# Fitting a minibinder's sheet to an ACB domain

The surface this binder covers combines exposed aromatic rings, a lysine and a neighboring pair of aspartates, spread over helices and their adjoining loops. It belongs to an ACB domain-containing protein from leotiomyceta, and the sequence used may be just one domain of that protein. Every structure and binding outcome here is a computer prediction, with nothing measured at the bench.

Target sequence: MPVPKTPEFEAAVVASRKLVSKPSDDELLEMYALFKQGTQDPPFEEAPKPGTFDFKGKYKHSSWKKLVDEGLSPEDAQIKYVELIEKLKEKYGYDEGKEPEQVGGK

Starting minibinder, 87 residues: GFPVPFRIMEIDFKDYTNIYVIGEVKKRRAALEFRFDKKTGLATYIGSIDEEGEPIPPSKIKEPFKPMSYDEAINKAKKAIEKYLNQ

Predicted structure:
């Protein structure tokens, strides 16, 4: 079952697409893992495994698995996601008027 | 031999970048992995895999991969992959 998104989490997801500068890959991996753990759509156990040469997908999968193994609840993952986005807005800049780009490609 | 299309994938961490040089023709694929140390500016060869995810034996990837520049690693990786895939 998908986990309901809090209003704060929904706002953070929108804000993540309006950063002025691009976060580093380790920060993008953390964003991904917290998002997947927070939404459970699908749950980790039902998620497709990355292909043999999908090296970025392998890092995404491993980053998420780490949160699963640590027992991070979906509710806490949404909270941590919001906190991460607030930190990234300060670090990389935030353009409230920016139109969301389609940056959610794989 | 056949021309081999390549793609480069990088994953950028604080102190190093993982570099994957990937070549594919038809059903055959190979990837070479290097770790690029940002302080020294040198890339170190980590290993190679085939399309099944199996390690490629060093005897089939016959390159003396000493620590080298980023560009040298890419060029040598491309040559090694072309040789391997055209066998």
């Amino acid at each position: 079952m998908p986990v309901p998104k809090t209003p704060e989490f929904e706002a953070a997801v929108v804000a993540s697409r309006k950063l002025v500068s691009k976060p580093s890959d380790d920060e993008l991996l953390e964003m991904y893992a917290l998002f997947k753990q927070g939404t459970q759509d699908p749950p980790f156990e039902e998620a497709p495994k990355p292909g043999t040469f999908d090296f970025k997908g392998k890092y995404k999968h491993s980053s998420w698995k780490k949160l699963v193994d640590e027992g991070l609840s979906p509710e806490d993952a949404q909270i941590k996601y919001v906190e991460l986005i607030e930190k990234l807005k300060e670090k990389y800049g935030y353009d409230e008027g920016k139109e969301p780009e389609q940056v959610g490609g794989k | 031999g056949f021309p081999v299309p390549f793609r480069i994938m990088e994953i950028d961490f604080k102190d190093y970048t993982n570099i994957y040089v990937i070549g594919e023709v038809k059903k055959r694929r190979a990837a070479l992995e290097f770790r690029f140390d940002k302080k020294t500016g040198l890339a170190t060869y980590i290993g190679s895999i085939d399309e099944e995810g199996e390690p490629i034996p060093p005897s089939k990837i016959k390159e003396p991969f000493k620590p080298m520049s980023y560009d040298e690693a890419i060029n040598k990786a491309k040559k090694a992959i072309e040789k391997y895939l055209n066998q």

Each variant is built on the best design so far, the incumbent, and compared with it. Mutations are always in the binder, and I label target residues as such because the numbering overlaps.

## The sheet face and the target's aromatic rings

In the starting model, binder M9, Y20, I22, R29, A31 and I49 reach from four strands to cover target F53 and F55. Binder N18 and Y20 hydrogen bond to target Y59, while I11, D12 and F13 line the area around target D25, D26, K56 and Y59.

The first variant combines R7→K and I22→Q. R7, on strand 1, only grazes target F53, whereas I22, on strand 2, rests against target F53 and F55. The pair is computed to be neutral, and the starting design stays. K7 has no lasting contact, and Q22 keeps only target F53. Position 22 seems able to give up one ring at little cost.

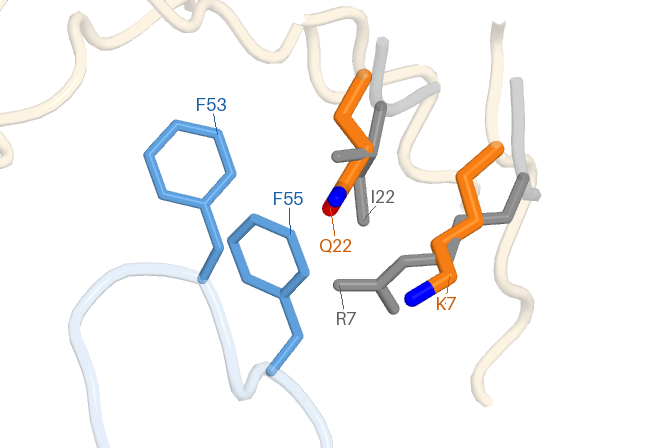
I22→Q and R7→K near target F53 and F55, with old side chains in gray, new ones in orange and target residues in blue. Each close-up shows one of several predicted models, with close polar atoms joined by dashes; the text follows the consensus of the predictions, so the two can differ.

Next come F13→Y, Y20→L and G53→A. Loop residue F13 lies against target D26 and Y59, Y20 on strand 2 meets target F55 and Y59, and the binder's loop residue G53 skims target T52. This set is computed to be strongly unfavorable. No reliable binding pose emerges. Leucine cannot supply the ring or hydrogen bond of Y20, a plausible cause, though either other mutation could contribute.

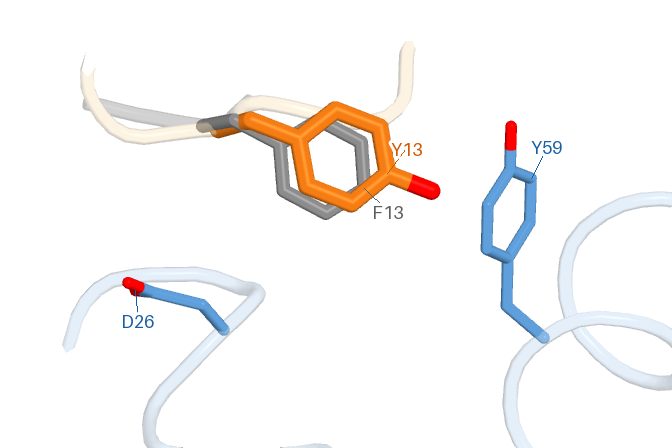
F13→Y beside target D26 and Y59, with the variant superimposed on the earlier design's pose.

E10→L and G53→Y alter two peripheral positions: E10 on strand 1 brushes target D25 and K56, and G53 just reaches target T52. The result is computed to be very unfavorable, with no dependable placement of the binder. Such faint contacts do not explain the loss. Glycine may allow a loop shape or a close approach that larger residues prevent.

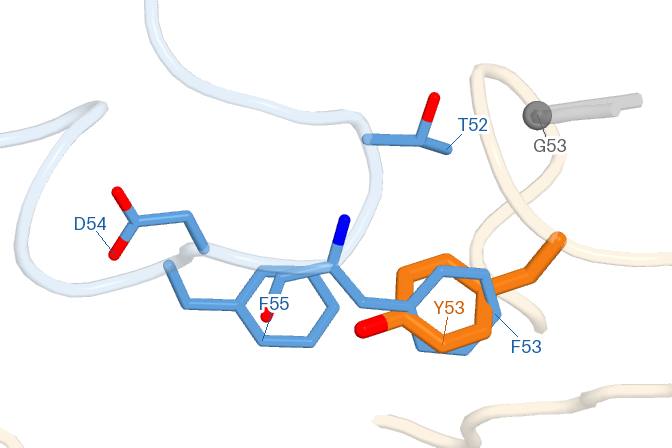
G53→Y near target T52, F53, D54 and F55, overlaid on the earlier design's pose.

## The first strand and its neighbors

M9→Q is paired with I22→Y. M9, on strand 1, leans on target F55, and I22 spans target F53 and F55. Together they are computed to be favorable, and both enter the incumbent.

Q9 still lies against target F55 but also hydrogen bonds to the backbone of target F53, F55 and K56. Y22 touches only target F53, and binder D12 settles against target D25. The glutamine is the likelier source of the gain, since its amide can satisfy exposed backbone groups where the target's loop enters a helix, something methionine is poorly equipped to do. The pairing leaves that unproven.

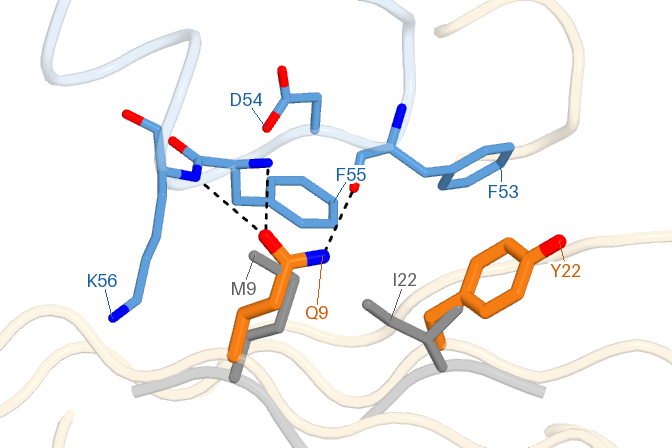
M9→Q and I22→Y with target F53, D54, F55 and K56.

Three consecutive residues change in I11→L, D12→N and F13→M. I11 sits against target K56 and Y59, D12 holds target D25 through packing and backbone hydrogen bonds, and F13 meets target D26 and Y59. The computed effect is about nil, so none is kept. L11 has the same partners, N12 retains the hydrogen bonds but loses the packing, and M13 adds target D25. Bonds made through the main chain probably explain why position 12 can accept this swap.

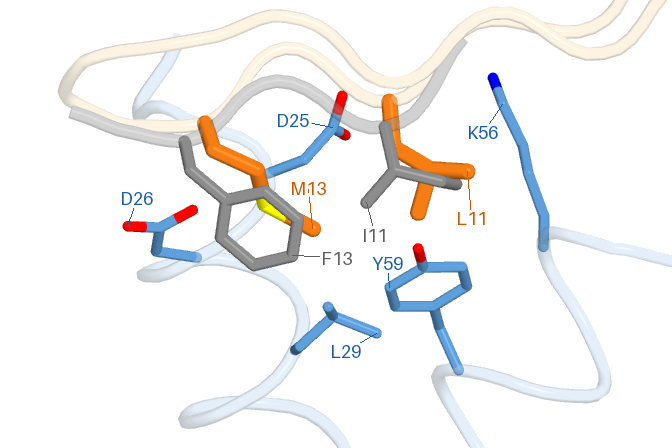
I11→L and F13→M among target D25, D26, L29, K56 and Y59.

Q9→Y, I11→Y and Y20→M redistribute the aromatic side chains. In the incumbent, Q9 bonds to the target backbone, I11 contacts target K56 and Y59, and Y20 engages target F55 and Y59. The rearrangement is computed to be unfavorable.

Y9 and M20 keep only target F55, and D12 loses its packing against target D25. Binder Y11 and Y22 pick up target F55, and E33 gains a hydrogen bond to target Y59. These additions apparently cannot replace the hydrogen bonds of Q9 and Y20.

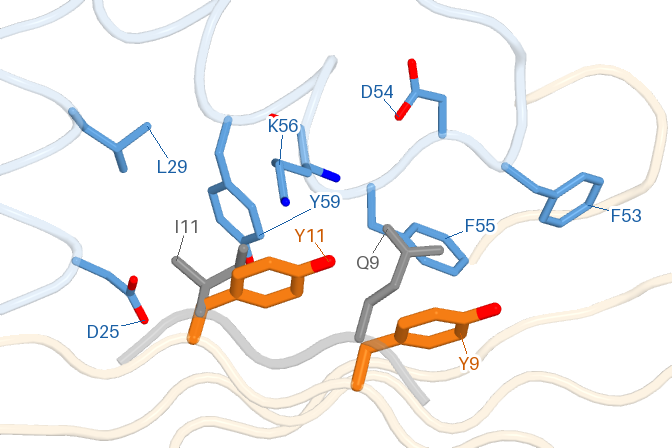
I11→Y and Q9→Y with nearby target residues, including D25, F53, F55, K56 and Y59.

Another variant shifts charge through E10→R, K14→N and R29→M. E10 lightly touches target D25 and K56, loop residue K14 grazes target D26, and R29 on strand 3 lies against target F53. It is computed to be unfavorable. R10 and M29 keep the same partners, while N14 brushes target S24 and D26, so the contacts offer no clear explanation.

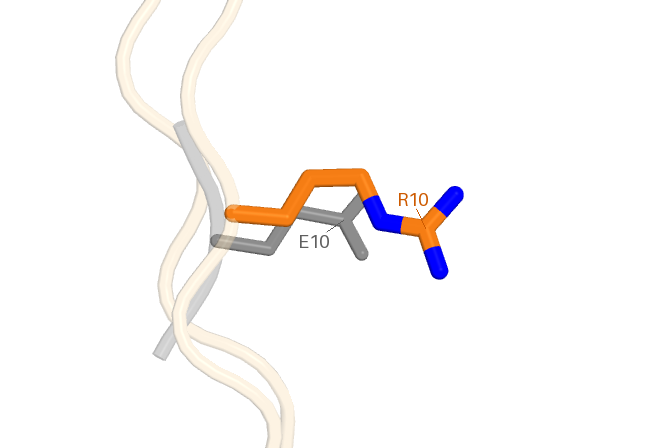
E10→R on the binder, with no target residue near enough to draw.

I11→L returns alongside R35→V. I11 rests on target K56 and Y59, while R35, on strand 3, has no persistent target partner. Here the change is computed to be strongly unfavorable, and the complex has no trustworthy pose. Because L11 is tolerated in the earlier triple mutant, suspicion falls on V35 or the combination, perhaps through an effect on the binder's own sheet.

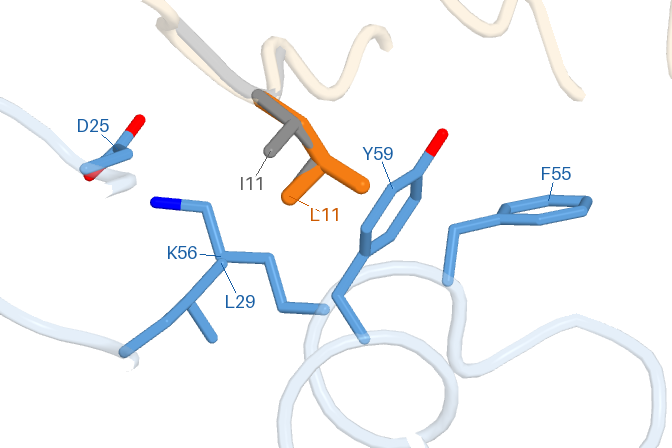
I11→L placed on the earlier design's pose, near target D25, L29, F55, K56 and Y59.

With Q9→Y and E51→L, the residues replaced are the glutamine bonded to the target backbone and a loop glutamate at the fringe of target T52 and F53. This combination is computed to be highly unfavorable. Y9 touches target F55 without the hydrogen bonds, and L51 only skims target F53. Elsewhere, D12 loses its packing and its backbone-to-backbone bond with target D25, and I49 leaves target F55. As in the other Y9 variant, a bulky ring seems a poor substitute for the amide, though L51 may share the blame.

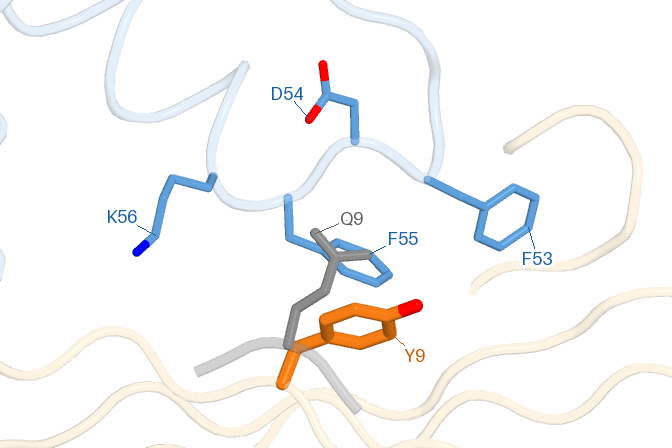
Q9→Y next to target F53, D54, F55 and K56.

## Around target F53, F55 and Y59

I49→L and G53→I affect strand 4 and the loop beyond it. I49 contacts target F53 and F55, and binder G53 lies at the edge of target T52. The variant is computed to be far less favorable, and its position on the target is uncertain. Every replacement of G53 has now accompanied such a result, which suggests that the loop needs glycine, although it never changes alone.

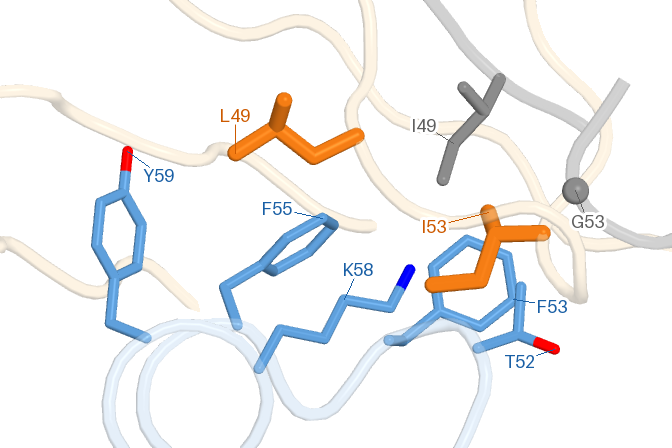
I49→L and G53→I superimposed on the earlier design's pose, with target T52, F53, F55, K58 and Y59.

Q9→M restores the original methionine, accompanied by R29→K. Q9 bonds to the backbone of target F53, F55 and K56, and R29 flanks target F53. The two are computed to be unfavorable. M9 and K29 preserve the packing on target F55 and F53 respectively, but the hydrogen bonds from position 9 disappear. That strengthens the case for glutamine without excluding a role for arginine, whose flat guanidinium group often suits an aromatic neighbor.

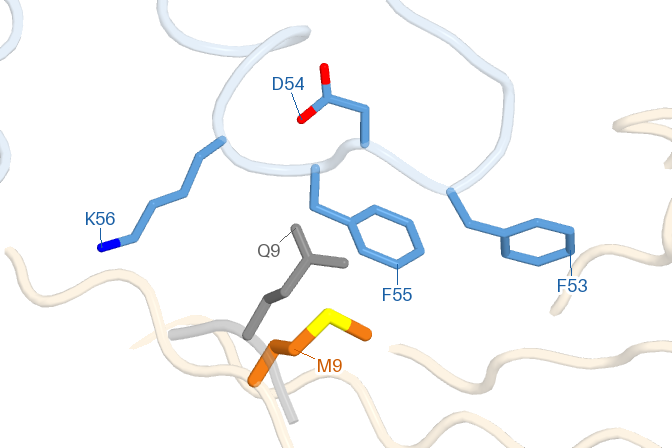
Q9→M alongside target F53, D54, F55 and K56.

F13→W and Y20→F each exchange one aromatic residue for another. F13 touches target D26 and Y59, while Y20 meets target F55 and hydrogen bonds to target Y59. These swaps are computed to be severely unfavorable, leaving no pose that can be trusted. Phenylalanine lacks tyrosine's hydroxyl and tryptophan needs more room, so a lost bond, crowding or both could be responsible.

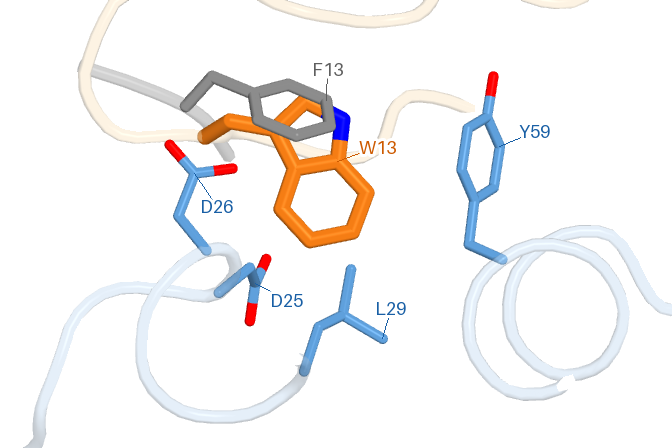
F13→W with target D25, D26, L29 and Y59.

In Y20→R with E51→D, the tyrosine against target F55 and Y59 becomes a cation, and the glutamate grazing target T52 and F53 gets shorter. The outcome is computed to be strongly unfavorable. With no convincing pose, new contacts cannot be read. Still, leucine, methionine, phenylalanine and arginine at position 20 all appear in losing variants, which suggests that the site wants a ring and a hydroxyl together.

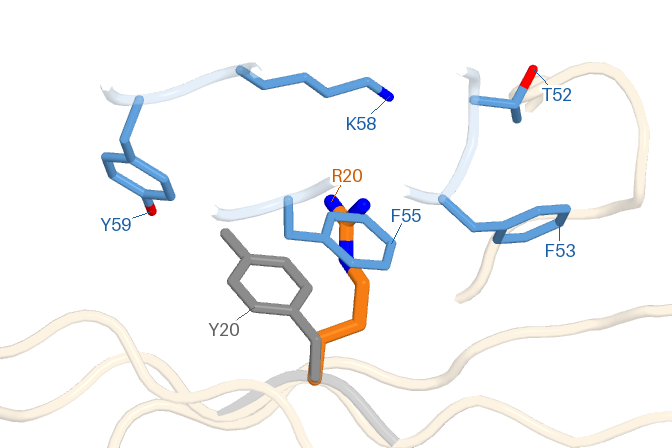
Y20→R overlaid on the earlier design's pose, near target T52, F53, F55, K58 and Y59.

D12→N, Y22→V and E51→I are tried together. D12 holds target D25, Y22 rests on target F53, and E51 makes glancing contact with target T52 and F53. They are computed to be unfavorable. Yet N12 keeps the aspartate's contacts, V22 reaches both target F53 and F55, and I51 still brushes target F53, so packing reveals little. All the variants that replace E51 lose, hinting at some role for this glutamate.

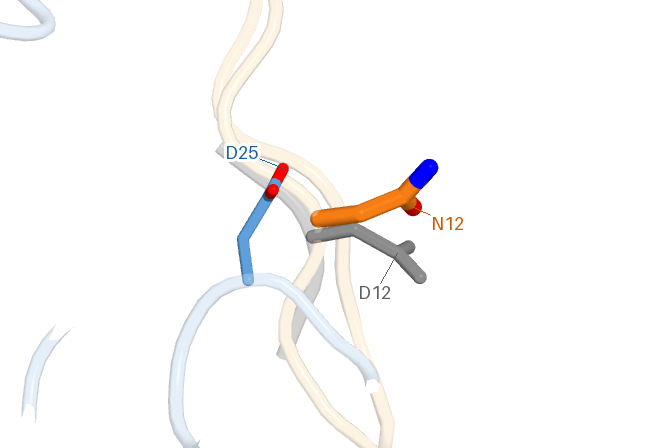
D12→N beside target D25.

Y22→N and A30→E put small polar and acidic side chains near target F53, which Y22 lies against and A30, on strand 3, scarcely reaches. This pair is computed to be unfavorable. N22 still contacts that ring and E30 remains marginal. Asparagine may offer it too little nonpolar surface, or the new charge may be unwelcome, but the contacts do not settle the matter.

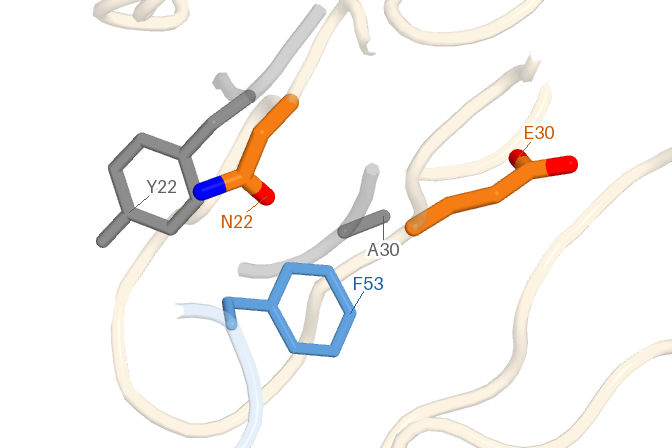
Y22→N and A30→E around target F53.

## The aspartate edge and the surrounding sheet and loops

F13→M comes with Y22→I. F13 sits against target D26 and Y59, and Y22 against target F53. The variant is computed to be favorable and becomes the incumbent, carrying Q9, M13 and the original I22.

Isoleucine again bridges target F53 and F55. M13 keeps target D26 but leaves target Y59, against which binder N18 now packs. Broader coverage of the rings and a more flexible residue at 13 may both help. Neither guarantees a gain, since V22 bridges the same rings in a losing variant and M13 appears in a neutral one.

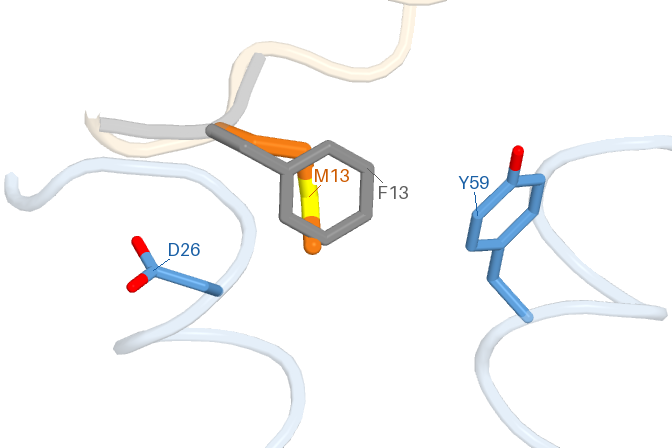
F13→M near target D26 and Y59.

On this background, D12→N is combined with I49→G. D12 packs and hydrogen bonds with target D25, and I49 covers target F53 and F55. The effect is computed to be very unfavorable. N12 preserves its contacts, but G49 hardly reaches target F53 and misses target F55, while N18 loses its packing on target Y59. Glycine is the likelier culprit, as it removes hydrophobic surface and tends to destabilize a strand.

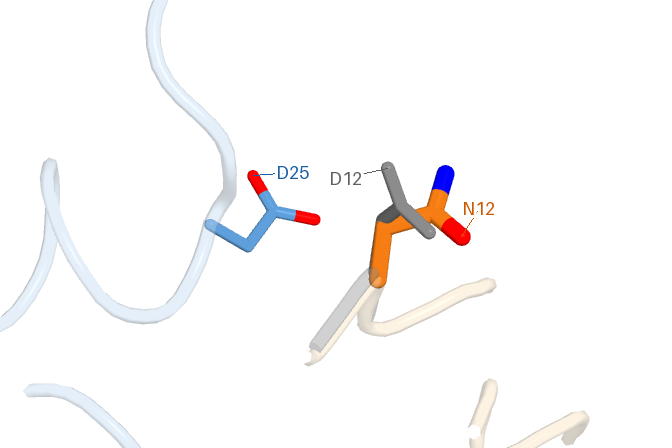
The D12→N site with target D25.

I11→L and D12→N are then joined by E33→H. I11 contacts target K56 and Y59, D12 engages target D25, and E33 on strand 3 grazes target Y59. This trio is computed to be favorable, and all three are carried forward.

L11 keeps the same partners, N12 retains the backbone hydrogen bonds without the packing, and H33 only brushes target Y59. M13 now also reaches target D25 and Y59, while I49 lets go of target F53. Removing negative charge may ease the approach to target D25 and D26, and M13 may sit better as a result. L11 and N12 have mixed histories, however, so the credit belongs to the combination.

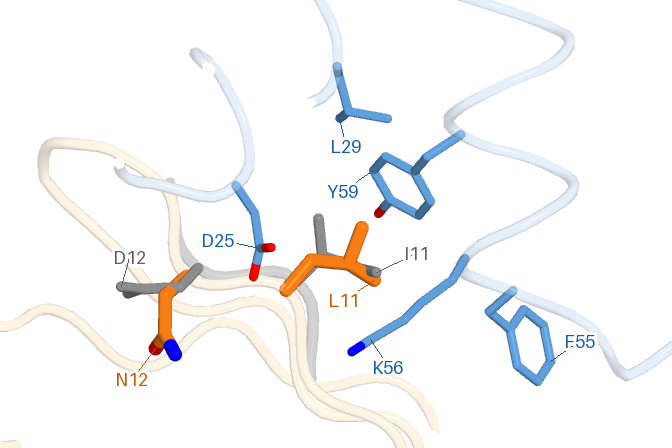
I11→L and D12→N among target D25, L29, F55, K56 and Y59.

P3→K and P55→F replace two binder loop prolines, neither in sustained contact with the target. The computed outcome is essentially unchanged, and the incumbent stays. Neither new side chain engages the target, although I49 regains target F53. These positions probably lie too far outside the interface to matter much.

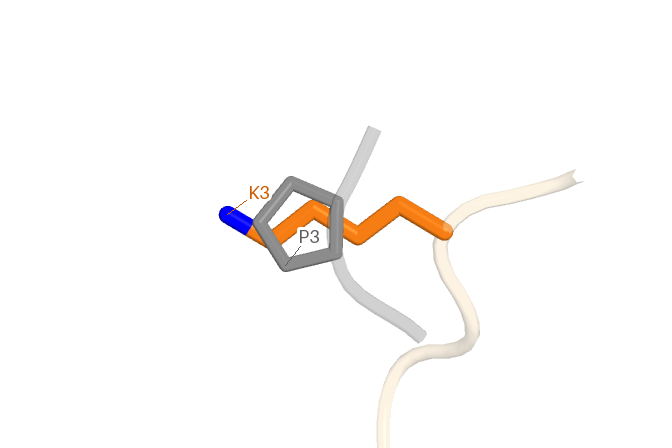
P3→K on the binder, with no target residue within drawing range.

## The interface as a whole

The best design carries M9→Q, I11→L, D12→N, F13→M and E33→H. Its binding is computed to be far more favorable than that of the starting design, and its interface is predicted with confidence.

Final sequence: GFPVPFRIQELNMKDYTNIYVIGEVKKRRAALHFRFDKKTGLATYIGSIDEEGEPIPPSKIKEPFKPMSYDEAINKAKKAIEKYLNQ

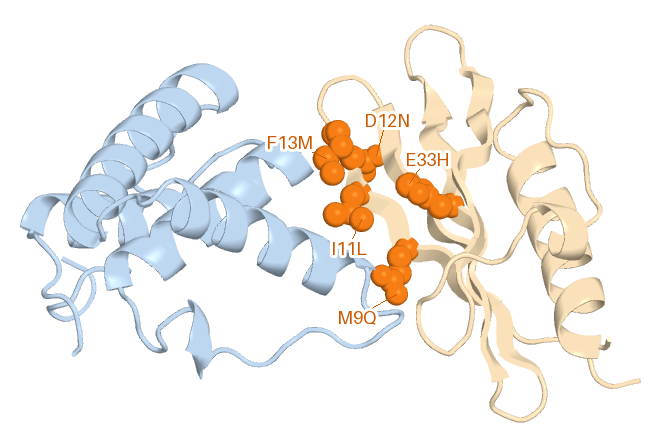
The final complex, with the target in pale blue, the binder in pale orange and side chains that differ from the start as orange spheres.

The predictions favor a sheet that covers target F53, F55 and Y59 while making well-placed hydrogen bonds. The clearest preferences are glutamine at binder position 9, reaching the target backbone, and tyrosine at 20, joining N18 in bonding to target Y59. Around them, nonpolar I22, A31 and I49 and the long side chain of R29 enclose the target's phenylalanines. Toward target D25, D26, K56 and Y59, the favored arrangement has an aliphatic residue at 11, backbone bonding from a neutral residue at 12 and a flexible methionine at 13, accompanied by histidine at 33.

Because the mutations always come in groups, the warnings about individual positions are inferences. The predictions argue against tyrosine or methionine at 9, replacing Y20, stripping the side chain from 49 and adding one to binder G53. They also favor leaving binder R29, R35 and E51 in place, even though the latter two make little or no contact with the target.